# Reading the interface between a minibinder and a cupin domain

Our starting design is a helical minibinder of 63 residues, modelled against a cupin domain-containing protein from Chloroflexota.

Here is the target: MTTFKYAQLPVTEVSPDMRRRLVHTDHIMLVIVDLDGPSTAVPLHQHPHEQISYIVEGEVNFVIGDGAERAVDRVGPGDAVVVPPDAPHTVEVLTESARVIDCFYPIREDFL

And here is the starting binder: SDRKVKEALVFQVKELYKDGKISERDMERLVDQAEKMNARDFQRYFKDYIKRNGLTKYVKGFM

Folding the sequences together gives this model.
Amino acid sequence: MTTFKYAQLPVTEVSPDMRRRLVHTDHIMLVIVDLDGPSTAVPLHQHPHEQISYIVEGEVNFVIGDGAERAVDRVGPGDAVVVPPDAPHTVEVLTESARVIDCFYPIREDFL
Amino acid sequence: SDRKVKEALVFQVKELYKDGKISERDMERLVDQAEKMNARDFQRYFKDYIKRNGLTKYVKGFM
């Protein structure tokens, strides 16, 4: 049994309003994303990794796609979003803070 | 918001400079372009700059 304590996980500061912590095996990764809000928007991004996002706290507009294929859904605690590989996506934080868990397969080696 | 997206990108520009990956001149040029462009255009401009200069591995991904 290997246990990772949240308070002891290394923190990456991605932007002034965004921090992440991660835990991974050889093949799967959990990323704990902490976002400050309101009105914080993450730059549009994409990657080939499969992604499920789970909302732990706060509310966000989850955006998938760009242009004519753009879809937006407002999601909050307990909700999950499946992001297809290479789909452009982002979030807009609607509350004073949000916590999102991103699950990736394979691991995001670019985060290491 | 458009402004918040640009702030996140400018933060990464300044981190590259602090880490010695880009020159002060390039950092200043990128910040100046961020002020002139909307977030979408600046993100494209910055991504192209990163790719041309072989800096992809130094830029922190988002989500």
């Amino acid at each position: 049994m290997t246990t990772f304590k949240y308070a002891q996980l290394p923190v990456t500061e991605v932007s002034p309003d965004m921090r992440r912590r991660l835990v991974h095996t050889d093949h799967i990764m959990l990323v704990i994303v902490d976002l400050d809000g309101p009105s914080t928007a993450v730059p549009l991004h994409q990657h080939p990794h499969e992604q499920i996002s789970y909302i732990v706290e706060g509310e966000v507009n989850f955006v998938i796609g760009d242009g004519a294929e753009r879809a937006v859904d407002r999601v909050g605690p307990g909700d999950a979003v499946v992001v297809p590989p290479d789909a452009p996506h982002t979030v807009e934080v609607l509350t004073e803070s949000a916590r999102v868990i991103d699950c990736f397969y394979p691991i995001r080696e670019d985060f290491l | 918001s458009d402004r918040k997206v640009k702030e996140a990108l400018v933060f990464q520009v300044k981190e590259l400079y602090k880490d010695g990956k880009i020159s002060e001149r390039d950092m200043e040029r990128l910040v100046d372009q961020a002020e002139k462009m909307n977030a979408r255009d600046f993100q494209r401009y910055f991504k192209d700059y990163i790719k041309r200069n072989g800096l992809t591995k130094y830029v922190k991904g988002f989500m």

Every structure and binding call that follows comes from prediction, with nothing measured.

The binder's first helix lies across two stretches of the target. Its Lys4 forms a salt bridge with target Asp17, its Val5, Ala8 and Leu9 gather around target Pro43, and its Phe11 covers the target from Glu13 to Pro16. From the third helix, binder Arg40 pairs with target Asp66. The binder ends in a tail, Lys60 to Met63, whose last residue reaches in among the target's strands and histidines.

Each variant makes two replacements in the working design, our best so far, and is compared with it. Since they come in pairs, we can seldom assign an outcome to just one.

## The first helix and the tail

We begin with Leu9Asp and Lys60Ala, and the predicted call is much weaker binding. Binder Leu9 had rested on target Pro43, while Lys60 lay along target Thr12 and Val14 and hydrogen-bonded to the Glu13 backbone. The variant cannot be placed with confidence, so we have no new contacts to read. Plausibly, a charge suits the proline ring poorly and alanine is too short to cover the strand.

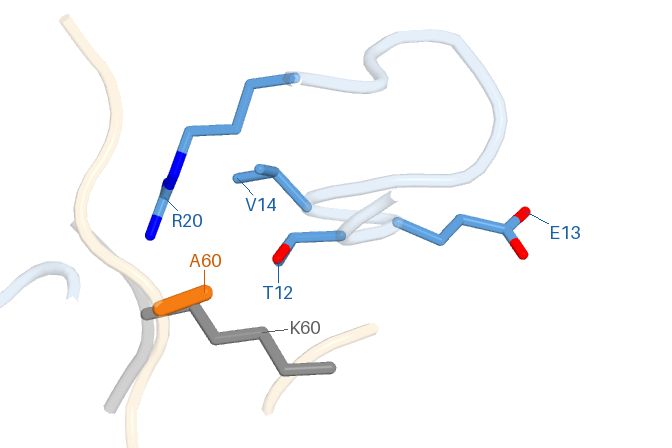
Lys60Ala near target Thr12, Glu13, Val14 and Arg20, with the old side chain in gray, the new one in orange and target residues in blue. Here and below, any dashes link polar atoms that lie close in one sampled model; the description keeps to bonds found in a majority of the models.

Val5Phe with Leu9Tyr is flagged for a predicted loss of affinity. Both new rings touch target Pro43, but position 5 gives up target Ala41. Binder Glu7 no longer sits near the like-charged target Asp17, yet that relief is not enough. Two bulky rings may simply fit this spot less well.

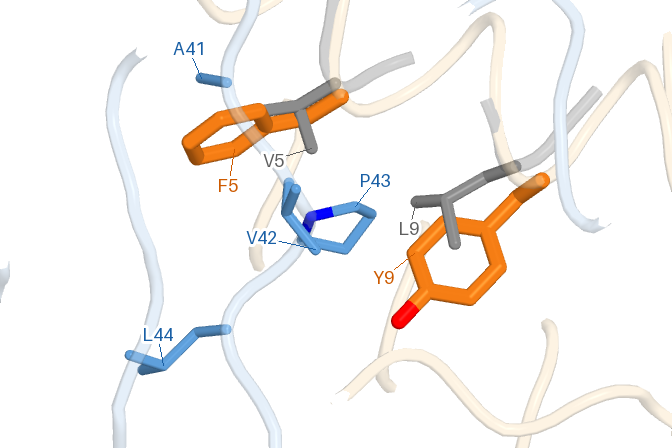
Val5Phe and Leu9Tyr beside target Ala41, Val42, Pro43 and Leu44.

In our computational screen, Phe11Met with Phe62Leu is predicted to weaken binding sharply. Binder Phe11 had covered target Glu13 to Pro16, and Phe62 had nestled among target Val14, Met18, Val42, Pro43 and His45. Again no reliable pose emerges. Both substitutes are hydrophobic, which suggests that ring shape or size matters at one or both sites.

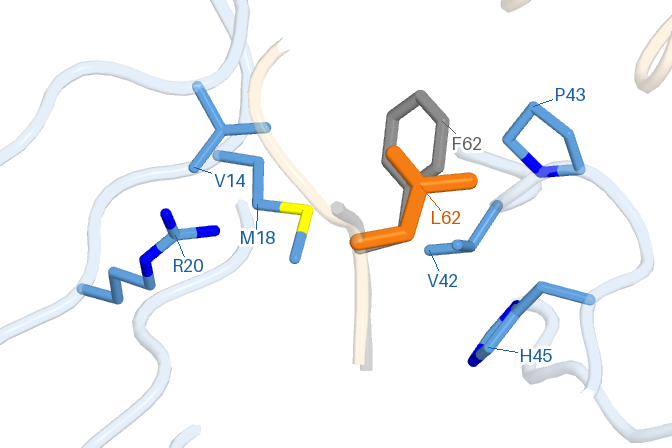
Phe62Leu among target Val14, Met18, Val42, Pro43 and His45.

For Lys47Gln with Phe62Trp, the prediction is stronger binding. Binder position 47 has no lasting contact with the target in either form. Trp62 keeps all the phenylalanine's partners and adds target Ser15, so the larger indole probably fills the hollow better. Elsewhere, binder Gln12 gains a hydrogen bond to the target Val14 backbone, Met63 reaches target Gln51 and Asp102, and Glu7 is clear of target Asp17. This variant becomes the working design.

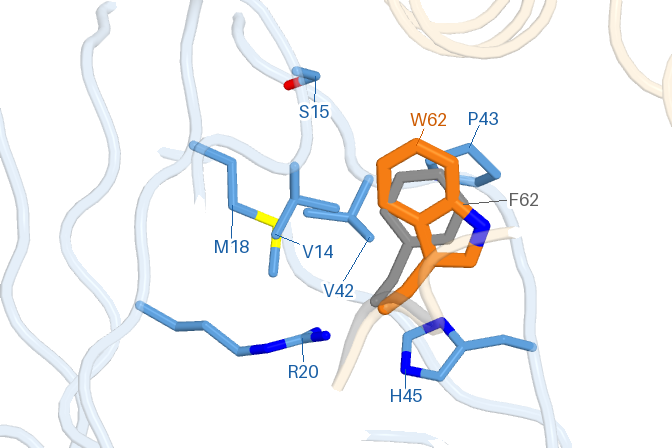
Phe62Trp with target Val14, Ser15, Met18, Val42, Pro43 and His45.

## The helices and the target's proline loop

Val5Ile with Gln43Tyr is flagged for a predicted gain in affinity. With one more carbon, binder Ile5 spans target Thr40 through Pro43, where valine touched only Ala41 and Pro43. Binder Tyr43 trades glutamine's hydrogen bond to the target Leu44 backbone for packing against target Pro43, and aromatic rings often pair well with proline. Better coverage of this loop seems to outweigh losing the binder's Leu9 contact and Lys60 hydrogen bond. We carry both replacements forward.

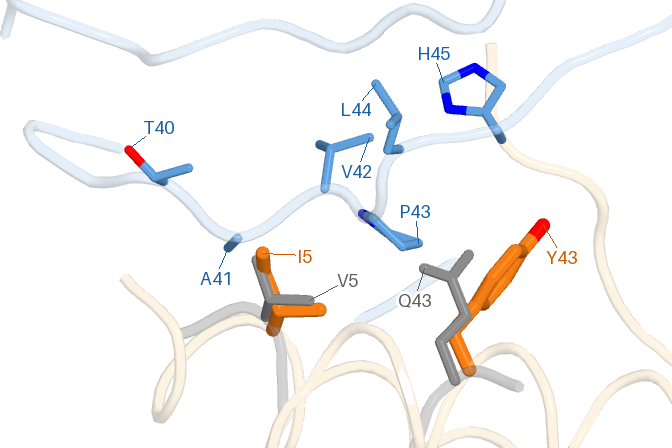
Val5Ile and Gln43Tyr along the target loop from Thr40 to His45.

Arg29Glu with Ile50Ala is predicted to strengthen binding. These positions, in the binder's second and third helices, have no steady hold on the target before or after, so contacts do not explain the result. An effect on the binder's own fold or charge is conceivable. Both replacements join the working design.

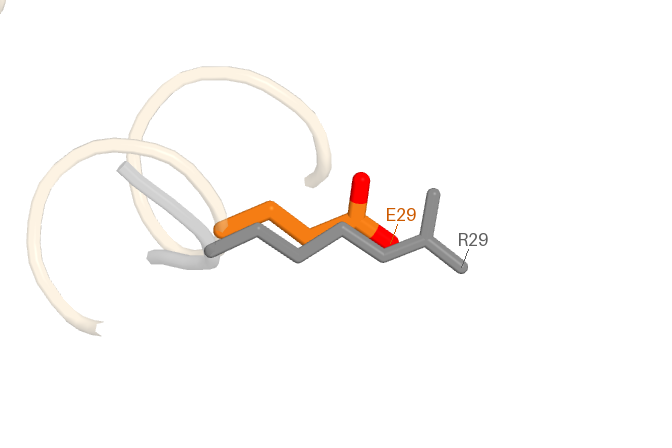
Arg29Glu on the binder, with no target residue near enough to draw.

Now take Ile5Val with Trp62Phe, where the predicted call is a large drop in binding. Binder position 5 loses target Thr40, position 62 loses target Ser15 and His45, and Met63 slips off target Leu35, although Lys60 regains its hydrogen bond. Because this restores two starting residues while keeping the other replacements, it shows that Ile5, Trp62 or both matter in the model. The working design keeps them.

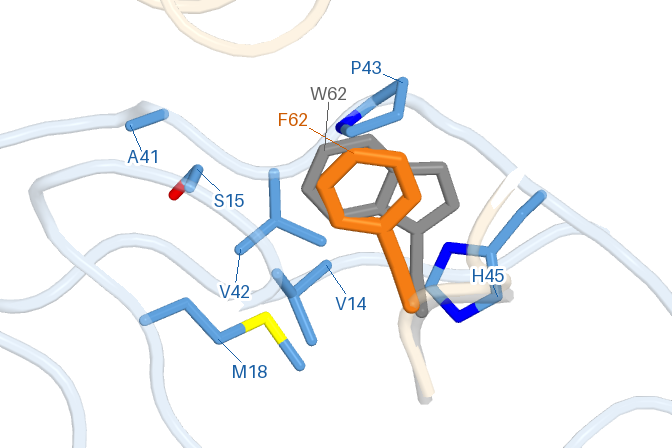
Trp62Phe among target Val14, Ser15, Met18, Val42, Pro43 and His45.

## The tail and its supporting helices

Tyr43Ser with Gly61Gln draws a flag for a predicted drop in affinity. Serine is too short to keep binder position 43 on target Pro43. Binder Gln61 preserves the backbone hydrogen bond to target Arg20 and adds contact with target Asp110 and Phe111, but Met63 loses target Leu35 and Val100. A side chain at 61 may shift the tail, gaining contacts at the rim at the expense of deeper ones.

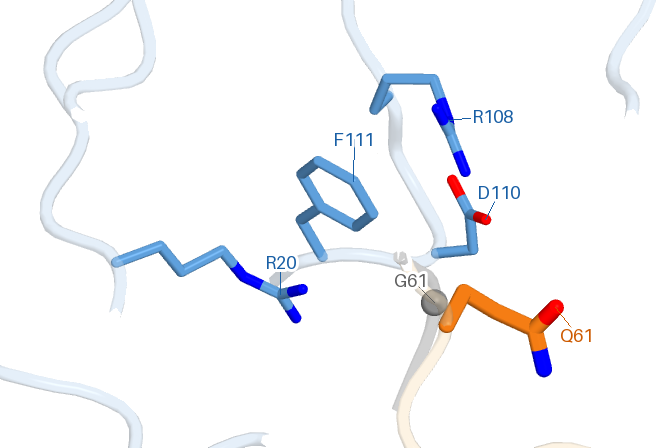
Gly61Gln near target Arg20, Arg108, Asp110 and Phe111.

Our screen predicts that Ala8Asn with Lys60Ile weakens binding. Binder Ala8 only grazed the target, whereas Asn8 touches target Ser15 and hydrogen-bonds to Asp17 and the Ala41 backbone. Binder Ile60 keeps target Val14 but loses Thr12. Meanwhile, binder Ile5 leaves target Thr40, and Met63 leaves target Leu35 and Val100. The new hydrogen bonds apparently do not repay the lost packing.

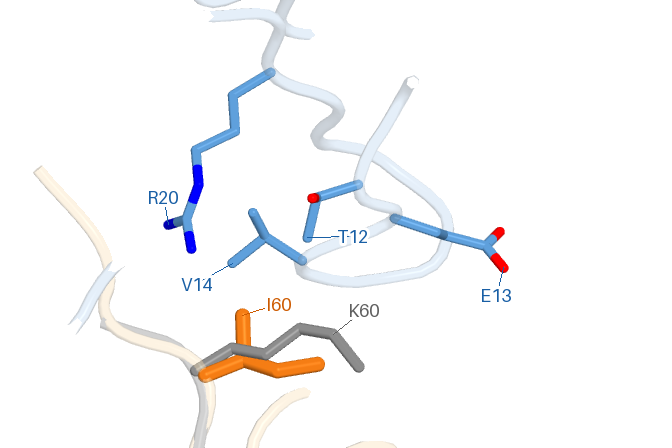
Lys60Ile against the target strand at Thr12, Glu13 and Val14.

With Tyr43Arg and Gly61Ala, the call is for far weaker predicted binding. Binder Arg43 still touches target Pro43 and bonds to the Leu44 backbone, but the neighbouring salt bridge from binder Arg40 to target Asp66 disappears. Binder Ala61 keeps its bond to target Arg20 and picks up Phe111. As with glutamine at 61, Met63 loses target Leu35 and Val100, hinting that glycine lets the tail seat properly.

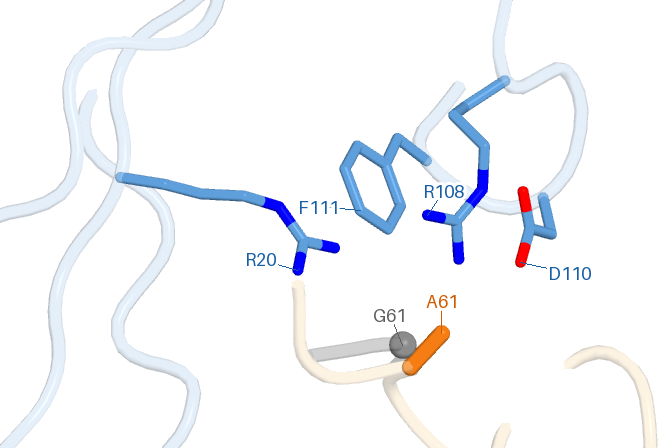
Gly61Ala near target Arg20, Arg108, Asp110 and Phe111.

The flag on Ile5Gln with Met63Gln is a steep loss of predicted affinity. Binder Gln5 bonds to the target Val42 backbone but loses Thr40. Binder Gln63 abandons target Met18, Leu35, Val91 and Val100, turning toward Val31, Phe104 and Phe111 and hydrogen-bonding to Asp102. Its backbone still bonds to the target histidines. A polar amide is probably a poor substitute where methionine had nonpolar surroundings.

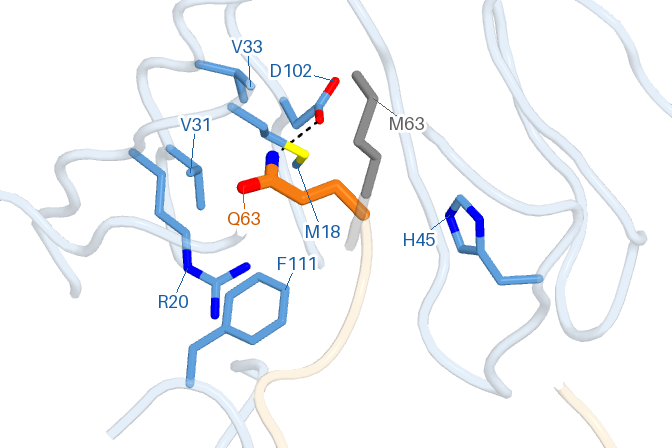
Met63Gln among target Met18, Val31, Val33, His45, Asp102 and Phe111.

## Along the first helix

Lys4Leu with Tyr43Leu is predicted to weaken binding greatly. Binder Leu4 still touches target Ala41 but cannot form the salt bridge to Asp17, and Ile5 loses target Thr40. Binder Leu43 remains on target Pro43, though without an aromatic face. The missing charge pair is the most visible cost, but the lost ring could contribute too.

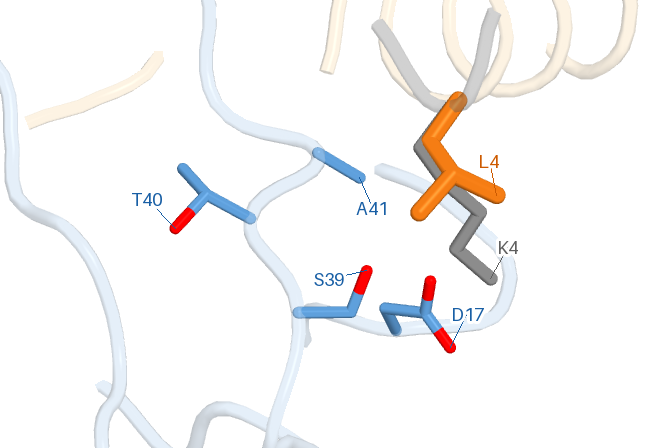
Lys4Leu near target Asp17, Ser39, Thr40 and Ala41.

Next come Ala8Gly and Phe11Val, with a predicted call of much weaker binding. Binder Gly8 loses even alanine's light touch, and glycine tends to destabilize helices. Binder Val11 merely brushes target Pro16, leaving the stretch that phenylalanine covered largely bare. The change may reach the tail as well, since Met63 loses its packing on target Leu35 and His45.

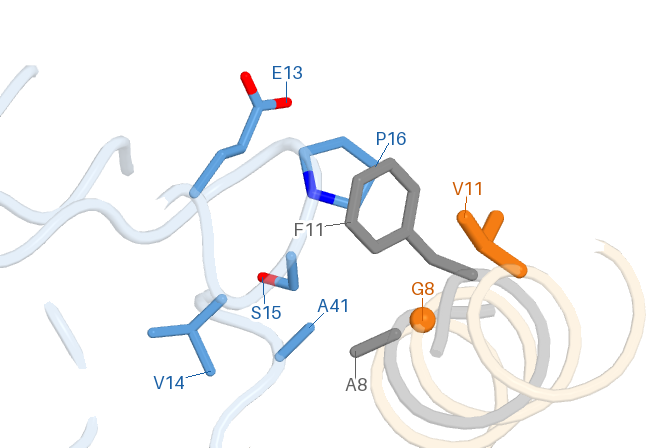
Phe11Val and Ala8Gly facing target Glu13 to Pro16 and Ala41.

Lys4Gly with Phe11His is flagged for a large predicted loss of affinity. Binder Gly4 has no way to pair with target Asp17 and scarcely meets Ala41. Binder His11 holds target Ser15 and Pro16 but loses Glu13 and Val14. The smaller, more polar ring seems an incomplete stand-in, though the missing salt bridge clouds that inference.

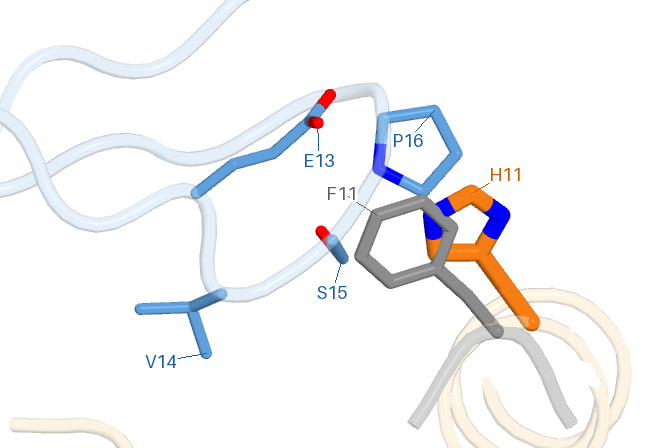
Phe11His beside target Glu13, Val14, Ser15 and Pro16.

The screen predicts a sharp weakening for Ala8Gly with Leu9Tyr. Binder Gly8 only skims the target, while Tyr9 settles on target Pro43, which leucine had been grazing. However, binder Tyr43 loses that same proline, Ile5 loses target Thr40, and the Arg40 salt bridge breaks. The two tyrosines may compete for one surface, and glycine may loosen the helix.

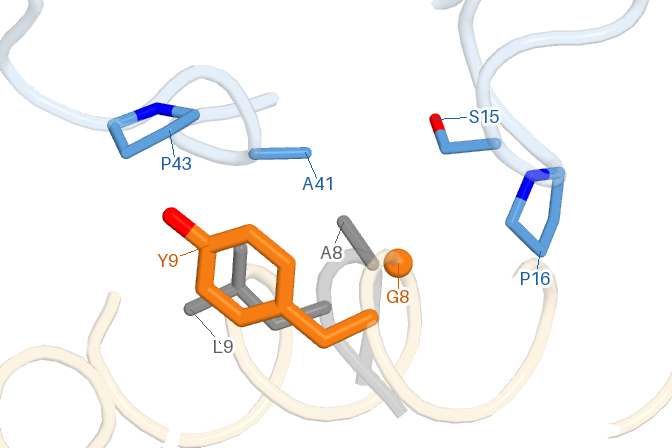
Ala8Gly and Leu9Tyr near target Ser15, Pro16, Ala41 and Pro43.

## Polar contacts and aromatic sites

For Ser1Val with Arg40Pro, we get a prediction of reduced binding. Binder Ser1 had a backbone hydrogen bond with target Thr40, and Arg40 had its salt bridge with target Asp66. Neither new residue keeps a steady contact. Proline may also disturb the third helix, and a new touch between binder Lys4 and target Ser39 does not compensate.

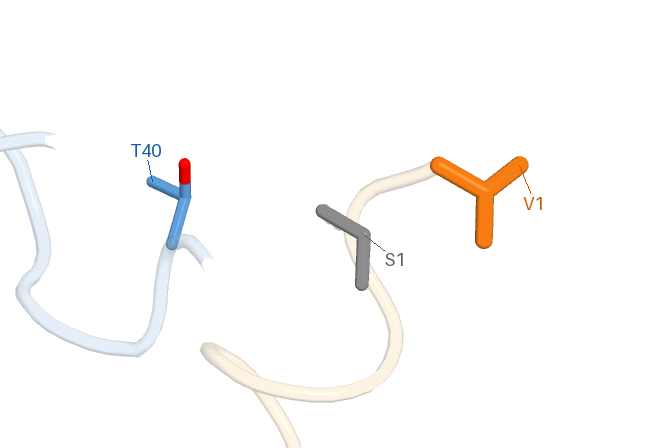
Ser1Val next to target Thr40.

Ala8Asp with Phe11Tyr raises a flag for much lower predicted affinity. Binder Asp8 hydrogen-bonds to target Ser15 but brings a negative charge close to target Asp17. Binder Tyr11, despite adding only a hydroxyl, loses target Glu13 and Val14, just as histidine did. Charge repulsion and a less well seated ring are both plausible causes.

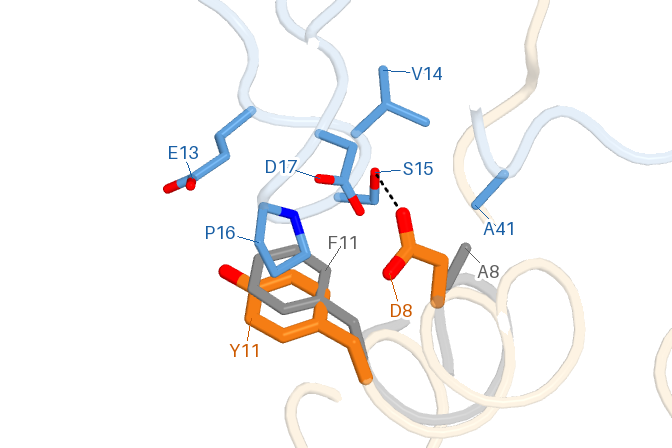
Phe11Tyr and Ala8Asp facing target Glu13 to Asp17 and Ala41.

Gln12Phe with Met63Trp is predicted to weaken binding severely. Binder Phe12 cannot make glutamine's hydrogen bond to the target Val14 backbone. Binder Trp63 lies against target Val14, Pro43 and His45, outside the pocket methionine occupied, and loses the backbone bonds to target Gln51 and His89. The whole pose shifts and the Arg40 salt bridge goes. The indole is probably too bulky for that pocket.

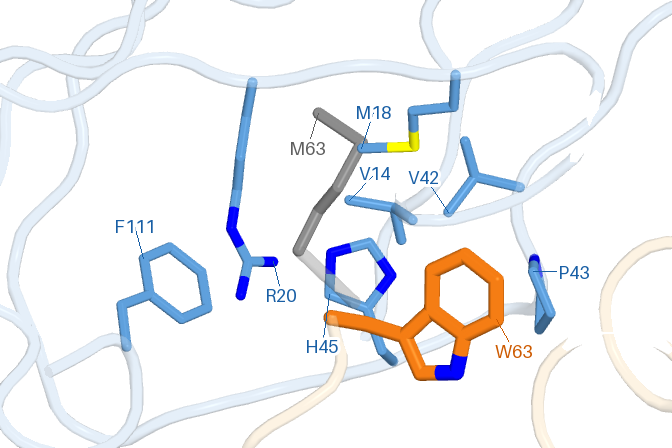
Met63Trp near target Val14, Met18, Pro43 and His45, with the old binder laid onto the new pose.

Looking at Phe11Ile with Trp62Tyr, the predicted call is far weaker binding. Binder Ile11 retains only target Pro16. Binder Tyr62 keeps most of tryptophan's partners but, like phenylalanine, misses target Ser15. Binder Gln12 also loses its hydrogen bond, and Lys60 leaves target Thr12, suggesting a looser grip along that whole strand.

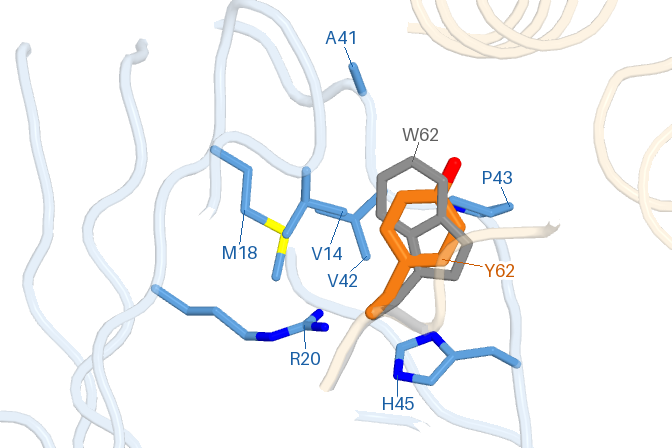
Trp62Tyr among target Val14, Met18, Val42, Pro43 and His45.

## What this target wants

The best design overall is the one reached with Arg29Glu and Ile50Ala, which also carries Val5Ile, Gln43Tyr, Lys47Gln and Phe62Trp. Its modelled interface is confident, and it is predicted to bind far better than the start.

Its sequence is: SDRKIKEALVFQVKELYKDGKISERDMEELVDQAEKMNARDFYRYFQDYAKRNGLTKYVKGWM

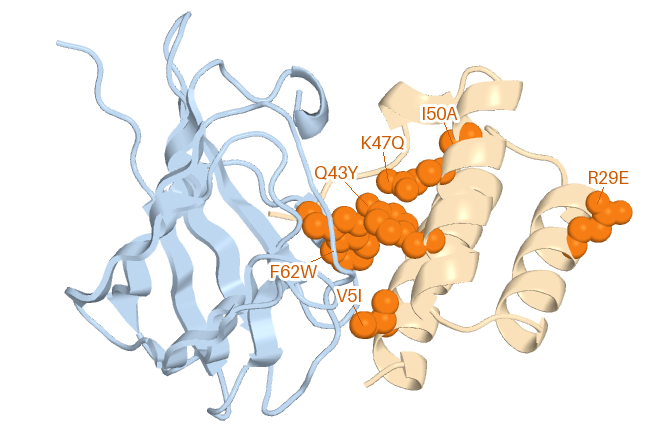
The whole final complex, with the target in pale blue, the binder in pale orange and side chains that differ from the start as orange spheres.

Bearing in mind that every replacement came with a partner, the predictions favor a binder anchored by its tail. They prefer tryptophan at 62 for the hollow around target Val14, Met18 and Pro43, and slender, nonpolar methionine at 63 for the pocket lined by target Val33, Leu35, Val91 and Val100. Just before these, they favor glycine at 61 and a long lysine at 60.

On the binder's helices, they favor Phe11 across target Glu13 to Pro16, Ile5 along target Thr40 to Pro43, Tyr43 on that proline, and a small alanine at 8. Around this packing, binder Lys4 and Arg40 answer target Asp17 and Asp66, and Gln12 bonds to the target Val14 backbone.

The predictions argue against shrinking the rings at binder 11 and 62, placing a polar or bulky residue at 63, crowding target Pro43 with another tyrosine at 9, putting glycine in the first helix, or bringing an acid near target Asp17. Above all, they favor keeping close nonpolar packing over trading it for extra hydrogen bonds.